# Antibody replacements at the surface of a Tsarbombavirus transcription factor

The target is a transcription factor, or possibly one domain of it, from an unclassified Tsarbombavirus. The site spans several helices and a loop near the N-terminus, mixing charged and hydrophobic side chains. All structures and binding changes described here come from computational prediction, with no laboratory measurement.

Target sequence: MAKTGWENYDLETEMSKCNTAQLLMLFKREDDKYSAECGKFVQLHAHLTDAGKAEMEAKCKSLDEGRQRIALRIAELLTKTK

Starting antibody Fv: VH: QVQLQESGAEVMKPGASVKISCKATGYNFNGYDMEWMKQRPGGGLEYIGEIFPATGIAYYNEKFKGKATFTADTSSNTAYMQLSSLTSEDSAVYYCARTHGADRYWGQGTTLTVSS VL: DIELTQSPATLSVTPGDSVSLSCRASQSVVMGLHWYQQKSHEPPRLLIKYAITLESGIPSRFSGSGSGTDFTLSINSVETEDFGMYFCGQDFQFPFTFGGGTKLEIK

Predicted complex (target, then binder):
């Protein structure tokens, strides 16, 4: 599986240094990871133990939370520019 | 189609630095992580780290912090890895790779030889 | 770091034989385990992704199985072009890691 956004502890710091265009690229990257991982979870579900399902769910949740935080940051920047 | 073209083989002396390039074509360079791997003689592969070109954000395997430095030039669609303070332990083939989900598209490799 | 242990180190076979290569992870990688083939002086080539999914363009004689810690790459009726090195790699947890490889060679 690809590395999740929230396993990289610097995401918050790096988001704070990004302009809106860079945040959009970062969001697209994390959204693609979320779609790939969660799509794979659906396809692989029958091959997973209950523990494996829980681990996949946690990684999907972490990716989802990461991309939601980026989206919130974008919205904050756009609404505060006047 | 994704293509990654690495710079040519390098022969370097201990203590020097080298910069290996990886030029990308066939996709939006800014939008995907670029990974770097090391393969020493005998076949072992090691993950060095990655950079996201749009932001310049890089993450390193702790083993390679201080040894490797990643940069990306979005105007030339080229990623770079600099290796510093070279020793014979740095002699290896170095690959760049672009990931998309589980797919990895590998460069052809750059052979680095460090000898006195 | 998650250690990947491949066995056997070398597997000597005759074309037409069927073989299985093992990869064991020191802790669960769920299905974040991928198989690669490498010929001399070439970059690795992805064969199987997510333990079981055959990469586009890879012959159907290759298959993968397993989840968690124990994984197997199977080659049904080895062909002469299949000889070379095989690696497993995990990208479930940073840092990503690779096995030491299995050499498939002609008997």
């Amino acid at each position: 599986m690809a590395k999740t956004g929230w396993e990289n502890y610097d995401l918050e710091t790096e988001m704070s240094k990004c302009n809106t265009a860079q945040l959009l690229m970062l969001f697209k990257r994390e959204d693609d990871k979320y779609s790939a991982e969660c799509g794979k979870f659906v396809q692989l579900h029958a091959h997973l133990t209950d523990a494996g399902k829980a681990e996949m769910e946690a990684k999907c949740k972490s990716l989802d939370e990461g991309r939601q935080r980026i989206a919130l940051r974008i919205a904050e920047l756009l609404t505060k520019t006047k | 189609q994704v293509q990654l073209q690495e710079s040519g083989a390098e022969v370097m002396k201990p203590g020097a630095s080298v910069k290996i390039s990886c030029k990308a074509t066939g996709y939006n360079f800014n939008g995907y992580d670029m990974e770097w791997m090391k393969q020493r003689p005998g076949g072992g592969l090691e993950y060095i780290g990655e950079i996201f070109p749009a932001t310049g954000i890089a993450y390193y395997n702790e083993k390679f912090k201080g040894k490797a430095t990643f940069t990306a030039d979005t105007s030339s669609n080229t990623a770079y890895m600099q290796l510093s303070s070279l020793t014979s332990e740095d002699s290896a083939v170095y690959y760049c790779a672009r990931t998309h989900g589980a797919d990895r598209y590998w460069g052809q490799g750059t052979t680095l030889t460090v000898s006195s | 770091d998650i250690e990947l242990t491949q066995s056997p180190a070398t597997l000597s076979v005759t074309p037409g034989d069927s073989v299985s290569l093992s990869c064991r992870a020191s802790q669960s990688v769920v299905m974040g385990l991928h198989w690669y083939q490498q010929k001399s002086h070439e970059p690795p080539r992805l064969l199987i992704k997510y333990a079981i999914t055959l990469e586009s363009g890879i012959p159907s004689r290759f298959s993968g199985s397993g989840s968690g810690t124990d994984f197997t790459l199977s080659i049904n009726s080895v062909e002469t072009e299949d000889f070379g090195m095989y690696f497993c790699g995990q990208d479930f947890q940073f840092p990503f890691t690779f096995g030491g490889g299995t050499k498939l060679e002609i008997k």

Antibody residues are marked HC (heavy chain) or LC (light chain) and numbered sequentially along each chain; unmarked residues belong to the target. Initially, the HC loops cover Glu14, Met25, Leu26, Arg29 and Lys33, while the LC loops lie against Leu44, His47, Leu48, Met56 and Lys59. Each mutant is compared with the parent, the best design up to that point.

## LC V30N and LC I52L

When LC V30N and LC I52L are applied, predicted binding stays about the same, and the parent stands. In CDR-L1, LC Asn30 trades valine's packing on Gly52 and Glu55 for hydrogen bonds, which may be an even exchange. In CDR-L2, LC Leu52 covers Leu44 and His47 as isoleucine does.

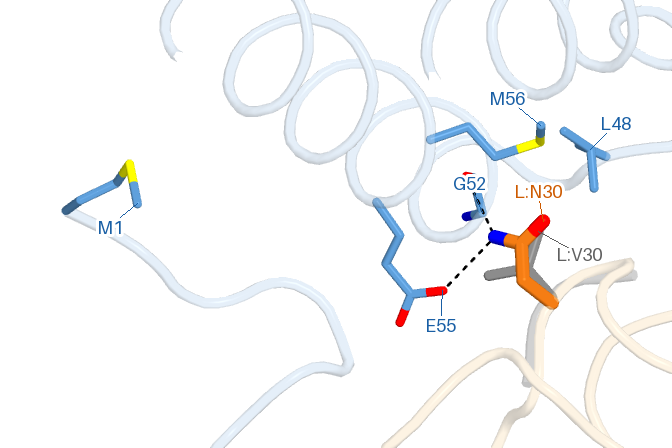
LC V30N near Gly52, Glu55 and Met56, with the old side chain gray, the new one orange and target residues blue, as in all close-ups. In every panel, a dashed line is a polar contact in that particular model; the text goes by what most predictions agree on, which may be fewer bonds.

## HC I57V and LC D91N

In simulations, the HC I57V/LC D91N mutant is predicted to bind about as favorably as the parent, which is retained. The shorter HC Val57 in CDR-H2 still rests on Glu14. LC Asn91 in CDR-L3 only grazes Trp6 and Lys59, where aspartate has no lasting contact.

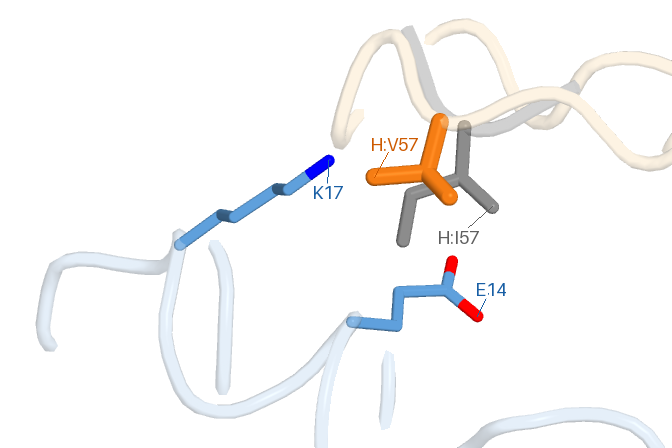
HC I57V beside Glu14 and Lys17.

## HC A102L and LC D91E

HC A102L with LC D91E appears inconsequential for predicted binding, and neither is kept. HC position 102 in CDR-H3 makes no stable contact with either side chain, and the longer LC Glu91 merely brushes Thr4.

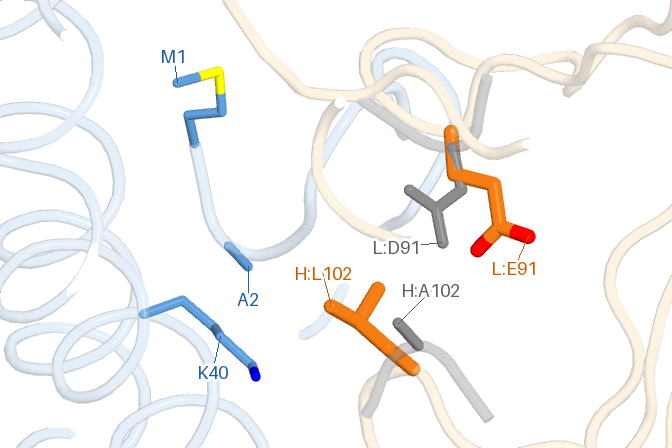
LC D91E and HC A102L, with Met1, Ala2 and Lys40.

## HC I57Y and HC H100L

With HC I57Y and HC H100L, predicted binding strengthens, and this mutant becomes the parent. The broad ring of HC Tyr57 covers Thr13 as well as Glu14, while HC Leu100 in CDR-H3 meets Asp32, which histidine does not steadily reach. HC Thr55 gains a hydrogen bond to Glu14 as HC Tyr59 loses one. Added packing may explain the gain, but the replacements are not separated.

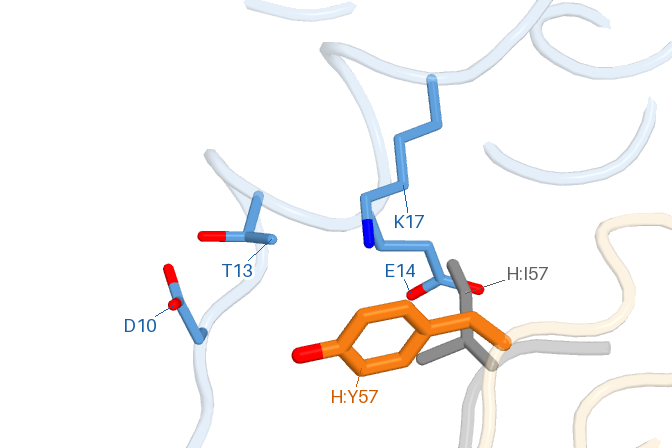
HC I57Y among Asp10, Thr13, Glu14 and Lys17.

## HC Y57L and LC F96Y

The HC Y57L/LC F96Y mutant is predicted to bind less favorably than the parent and is dropped. HC Leu57 exchanges Thr13 for Lys17, and HC Thr55 lets go of Glu14. These losses may outweigh the new hydrogen bond from LC Tyr96, in CDR-L3, to Asn8.

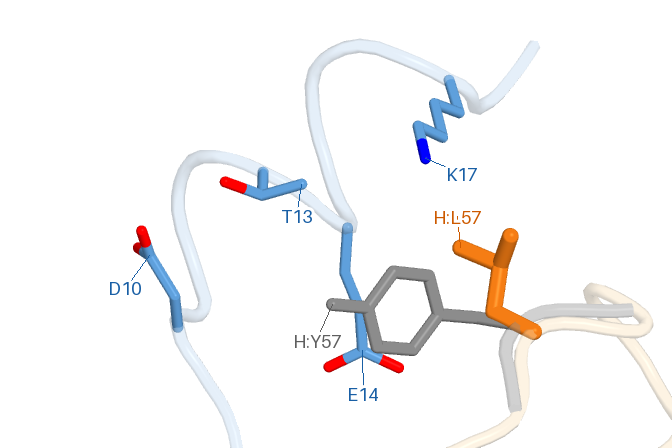
HC Y57L among Asp10, Thr13, Glu14 and Lys17.

## HC N30Y and HC Y57W

HC N30Y with HC Y57W appears strongly detrimental to predicted binding and is discarded. HC Tyr30 in CDR-H1 leans on Met25, which asparagine only skims, and HC Trp57 adds Tyr9 and Lys17 to tyrosine's contacts. This wider coverage leaves the loss unexplained.

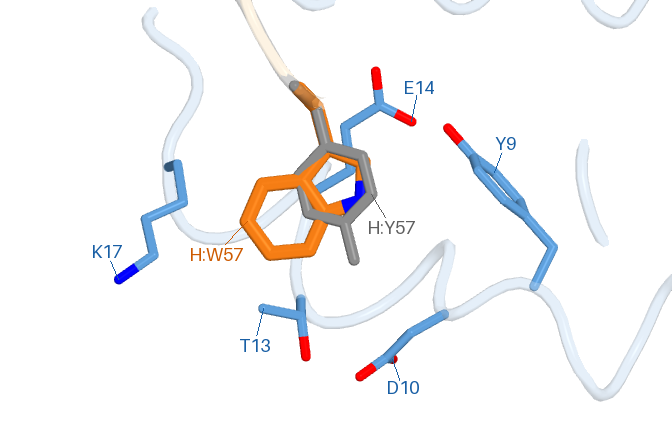
HC Y57W with Tyr9, Thr13, Glu14 and Lys17.

## HC F52L and LC F94H

When HC F52L and LC F94H are applied, binding is expected to weaken, so the parent stands. In CDR-H2, HC Leu52 holds Leu26 and Arg29 but loses Met25, suggesting that the ring spans this helix better. LC His94 in CDR-L3 swaps Gly5 for Trp6, keeping Tyr9 and the backbone hydrogen bond to Asn8.

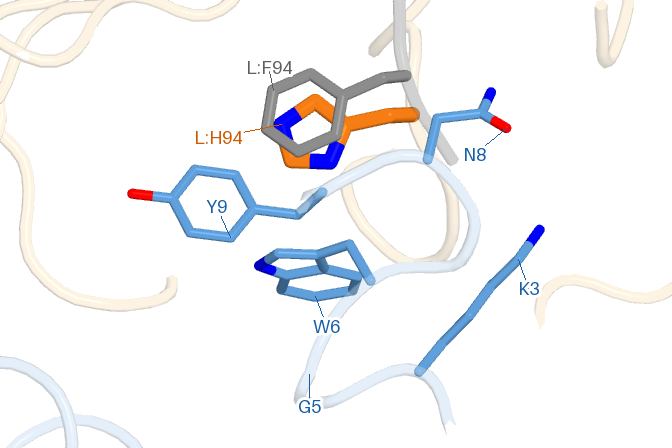
LC F94H near Gly5, Trp6, Asn8 and Tyr9.

## HC L100Y and LC I52Y

In simulations, the HC L100Y/LC I52Y mutant roughly matches the parent and is not adopted. HC Tyr100 rests on Asp32 as leucine does. LC Tyr52 keeps His47 but gives up Leu44, at no evident net cost.

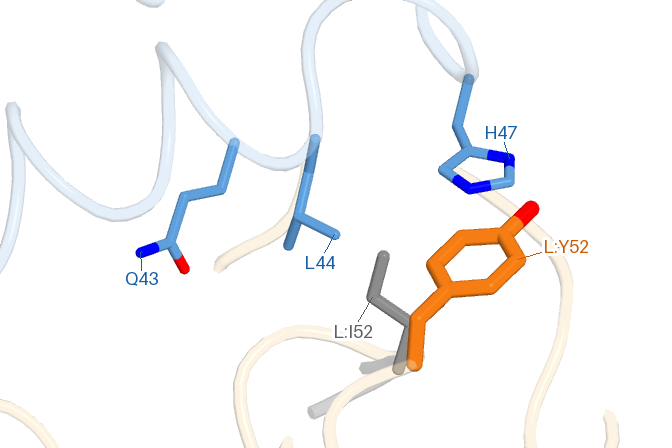
LC I52Y beside Gln43, Leu44 and His47.

## HC D33R and LC V30M

HC D33R with LC V30M appears highly detrimental to modelled binding and is rejected. In CDR-H1, HC Asp33 forms salt bridges with Arg29 and Lys33. Arginine instead pairs with Glu30 and brings positive charge close to Lys33. The antibody sits in a different orientation, with LC Met30 off Glu55 and Met56. Charge reversal is a plausible cause.

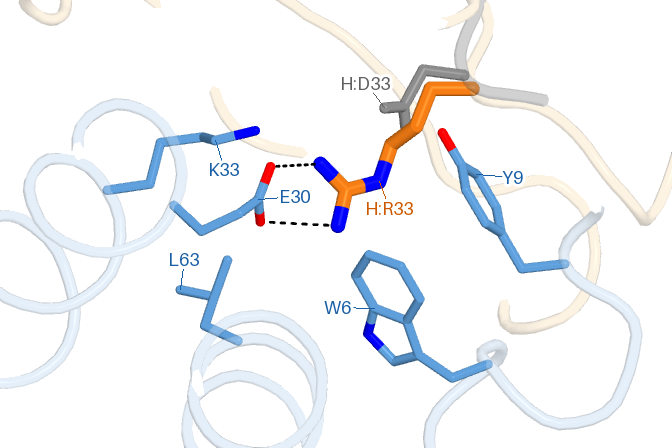
HC D33R near Glu30 and Lys33, with the old binder laid onto the new pose.

## LC G32F and LC F94L

Applying LC G32F and LC F94L is expected to strengthen binding, and both are carried forward. In CDR-L1, where glycine offers no side chain, LC Phe32 packs against Glu37, Met56 and Lys59, probably filling unused space. LC Leu94 leaves Gly5 but stays on Tyr9 and packs against Asn8, preserving its backbone hydrogen bond. Their individual contributions are unresolved.

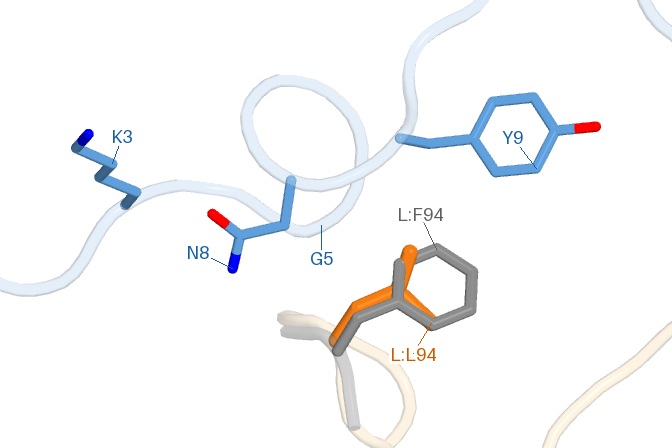
LC F94L near Gly5, Asn8 and Tyr9.

## HC F52A and LC T53G

The HC F52A/LC T53G mutant is computed to bind far less favorably than the parent and is dropped. HC Ala52 loses Met25, Leu26 and Arg29, touching Tyr9 instead as the antibody shifts. LC position 53 in CDR-L2 only grazes Leu44 before and after, so the missing ring is the likelier cause.

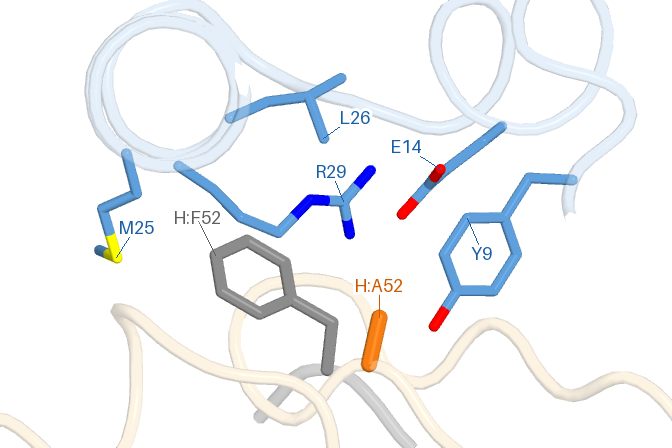
HC F52A with Tyr9, Met25, Leu26 and Arg29.

## HC A54R and LC F32L

HC A54R with LC F32L appears very damaging to predicted binding, and the parent stands. HC Arg54 in CDR-H2 retains alanine's Met25 contact and backbone hydrogen bond to Gln22, adding packing on Gln22. LC Leu32 keeps Lys59 but loses Glu37 and Met56. Leucine may be too small here, although a cost from arginine cannot be excluded.

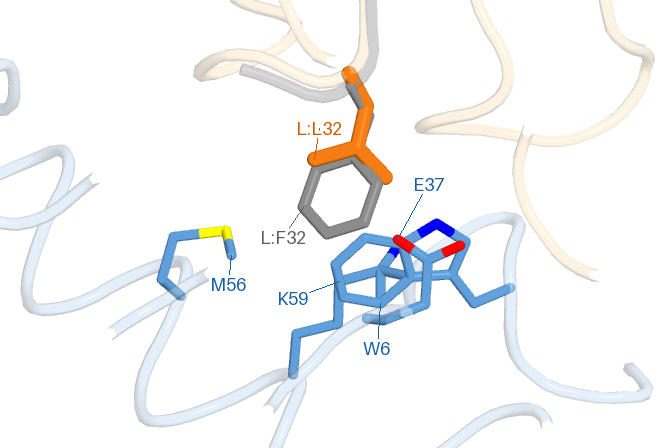
LC F32L near Glu37, Met56 and Lys59.

## HC Y57T and LC Q93D

With HC Y57T and LC Q93D, binding is expected to weaken, and neither is kept. HC Thr57 retains Glu14 but not Tyr9. In CDR-L3, LC Asp93 settles on Thr4 and Gly5, whereas glutamine skims Gly5 and Asn8. Neighboring LC Leu94 loses Tyr9 and its hydrogen bond to Asn8, so a looser hold on the N-terminal loop may be responsible.

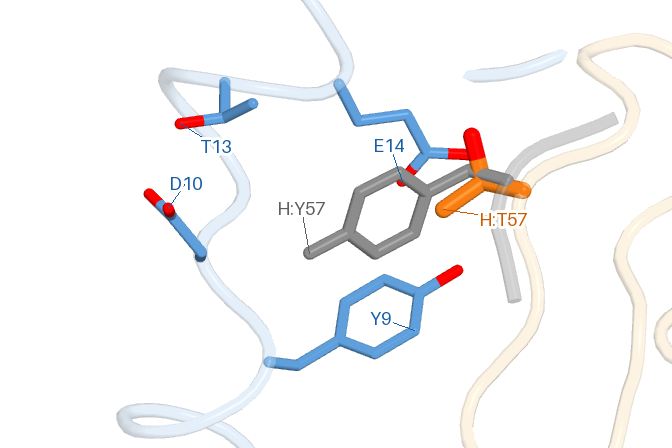
HC Y57T with Tyr9, Thr13 and Glu14.

## HC G31F and HC T55I

In simulations, the HC G31F/HC T55I mutant is predicted to bind less favorably than the parent and is discarded. HC Phe31 in CDR-H1 covers Met25 and Lys28, where glycine has almost no contact. HC Ile55 in CDR-H2 keeps Cys18 and gains Gln22 and Leu26, but lacks threonine's hydroxyl and loses the hydrogen bond to Glu14. The extra packing apparently fails to compensate.

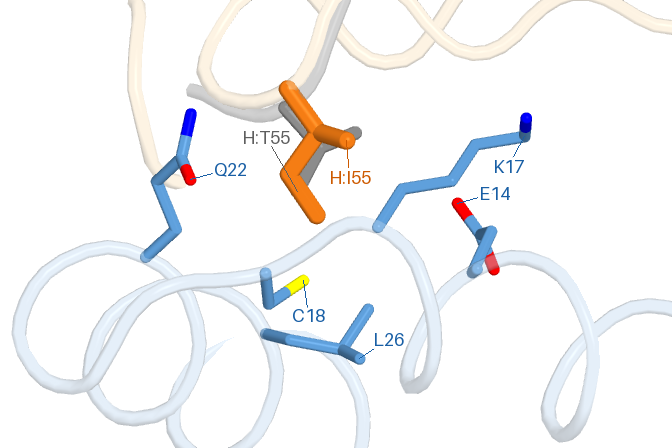
HC T55I among Glu14, Cys18, Gln22 and Leu26.

## HC G31T and LC V30M

HC G31T with LC V30M appears detrimental to predicted binding and is dropped. HC Thr31 reaches Lys28, while LC Met30 keeps Glu55 and Met56 but loses Leu48. LC Ser28 also loses its hydrogen bond to Glu55. The long methionine may fit poorly, or HC position 31 may favor glycine.

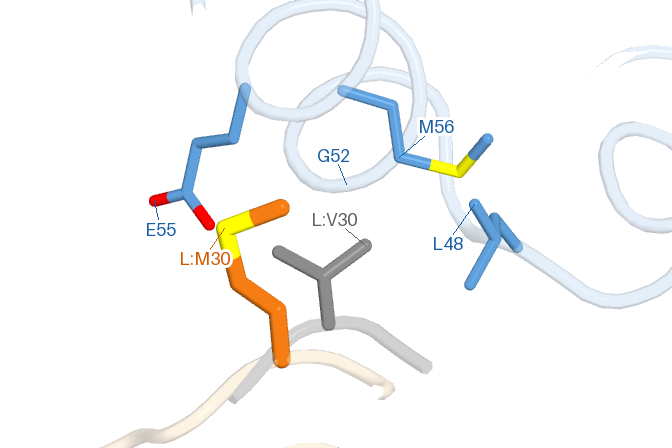
LC V30M near Leu48, Glu55 and Met56.

## HC L100N and LC D91M

When HC L100N and LC D91M are applied, predicted binding persists largely unchanged, leaving the parent in place. HC Asn100 gives up leucine's contacts with Asp32 and Lys33. LC Met91 makes no lasting contact but removes a negative charge near Glu37. The effects may cancel, or both may be small.

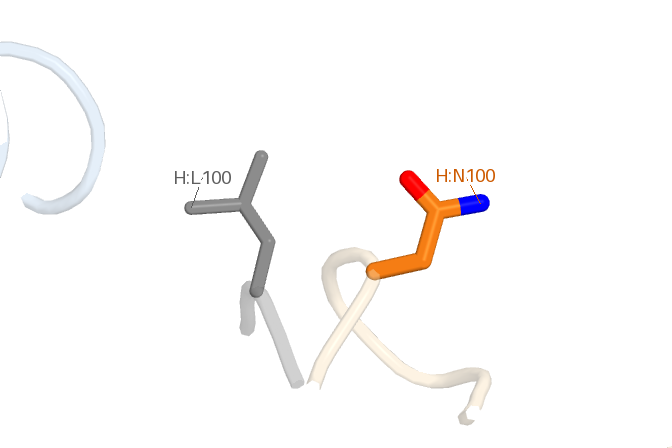
HC L100N with the old binder laid onto the new pose and no target residue close enough to draw.

## HC T55Y and HC Y57F

The HC T55Y/HC Y57F mutant fares far worse than the parent in binding simulations and is rejected. No reliable binding geometry emerges, so new contacts cannot be assigned. In the parent, both positions meet Glu14. A bulky ring at HC position 55 and a lost hydroxyl at HC position 57 could each disturb that arrangement.

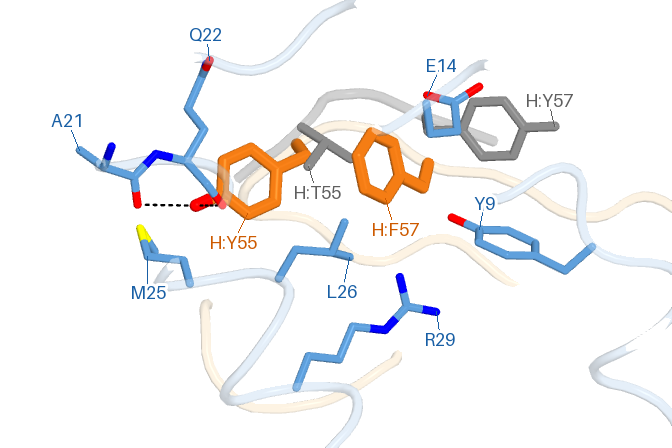
HC T55Y and HC Y57F with Tyr9, Glu14, Gln22 and Leu26.

## HC E50Q and LC Q93N

HC E50Q with LC Q93N appears beneficial to predicted binding, and both are kept. The shorter LC Asn93 packs against Trp6 and hydrogen-bonds to the Glu7 backbone, while LC Asp91 gains a backbone hydrogen bond to Trp6. HC Gln50 in CDR-H2 stays marginal, brushing Trp6 as well as Tyr9. A closer fit to the loop may explain the gain, though charge removal could contribute.

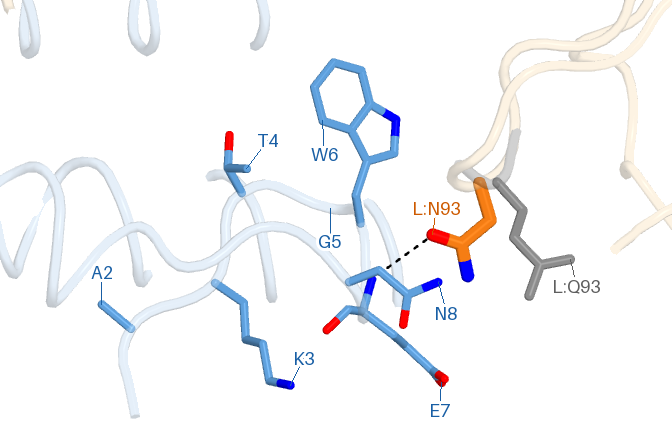
LC Q93N beside Gly5, Trp6, Glu7 and Asn8.

## The final design

This last mutant is the best overall, with a confidently modelled interface and predicted binding far better than at the start. It carries HC E50Q, HC I57Y, HC H100L, LC G32F, LC Q93N and LC F94L.

Final sequence: VH: QVQLQESGAEVMKPGASVKISCKATGYNFNGYDMEWMKQRPGGGLEYIGQIFPATGYAYYNEKFKGKATFTADTSSNTAYMQLSSLTSEDSAVYYCARTLGADRYWGQGTTLTVSS VL: DIELTQSPATLSVTPGDSVSLSCRASQSVVMFLHWYQQKSHEPPRLLIKYAITLESGIPSRFSGSGSGTDFTLSINSVETEDFGMYFCGQDFNLPFTFGGGTKLEIK

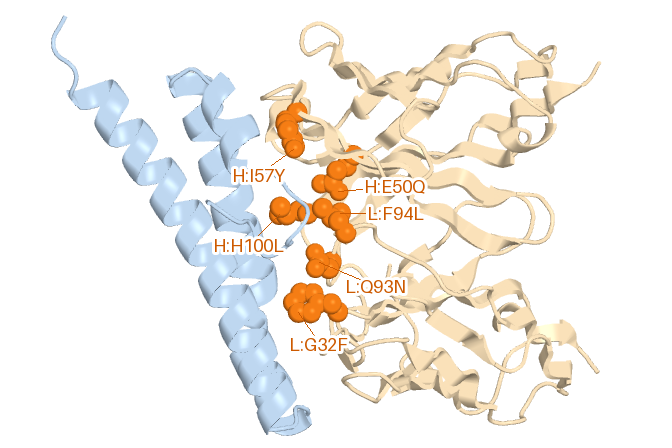
The final complex, with the target pale blue, the binder pale orange and side chains that differ from the start as orange spheres.

## What the target wants from a binder

Because replacements come in pairs, preferences at single positions are inferences. On the heavy chain, the predictions favor acidic HC Asp33 against Arg29 and aromatic HC Phe52 across Met25, Leu26 and Arg29. Around Glu14, they favor the small hydrogen-bonding HC Thr55 beside the ring of HC Tyr57.

On the light chain, they favor LC Phe32 against Glu37, Met56 and Lys59, with compact LC Asn93 and LC Leu94 hydrogen-bonding to the N-terminal loop. LC Val30, LC Met31 and LC Ile52 supply hydrophobic cover across Leu44, His47, Leu48 and Met56. HC position 100 and LC positions 52 and 91 seem comparatively tolerant.

The predictions disfavor positive charge at HC position 33, smaller side chains at HC position 52 or LC position 32, bulk at HC positions 31 and 55, replacement of HC Tyr57, and methionine at LC position 30. Wider contact alone does not ensure better predicted binding.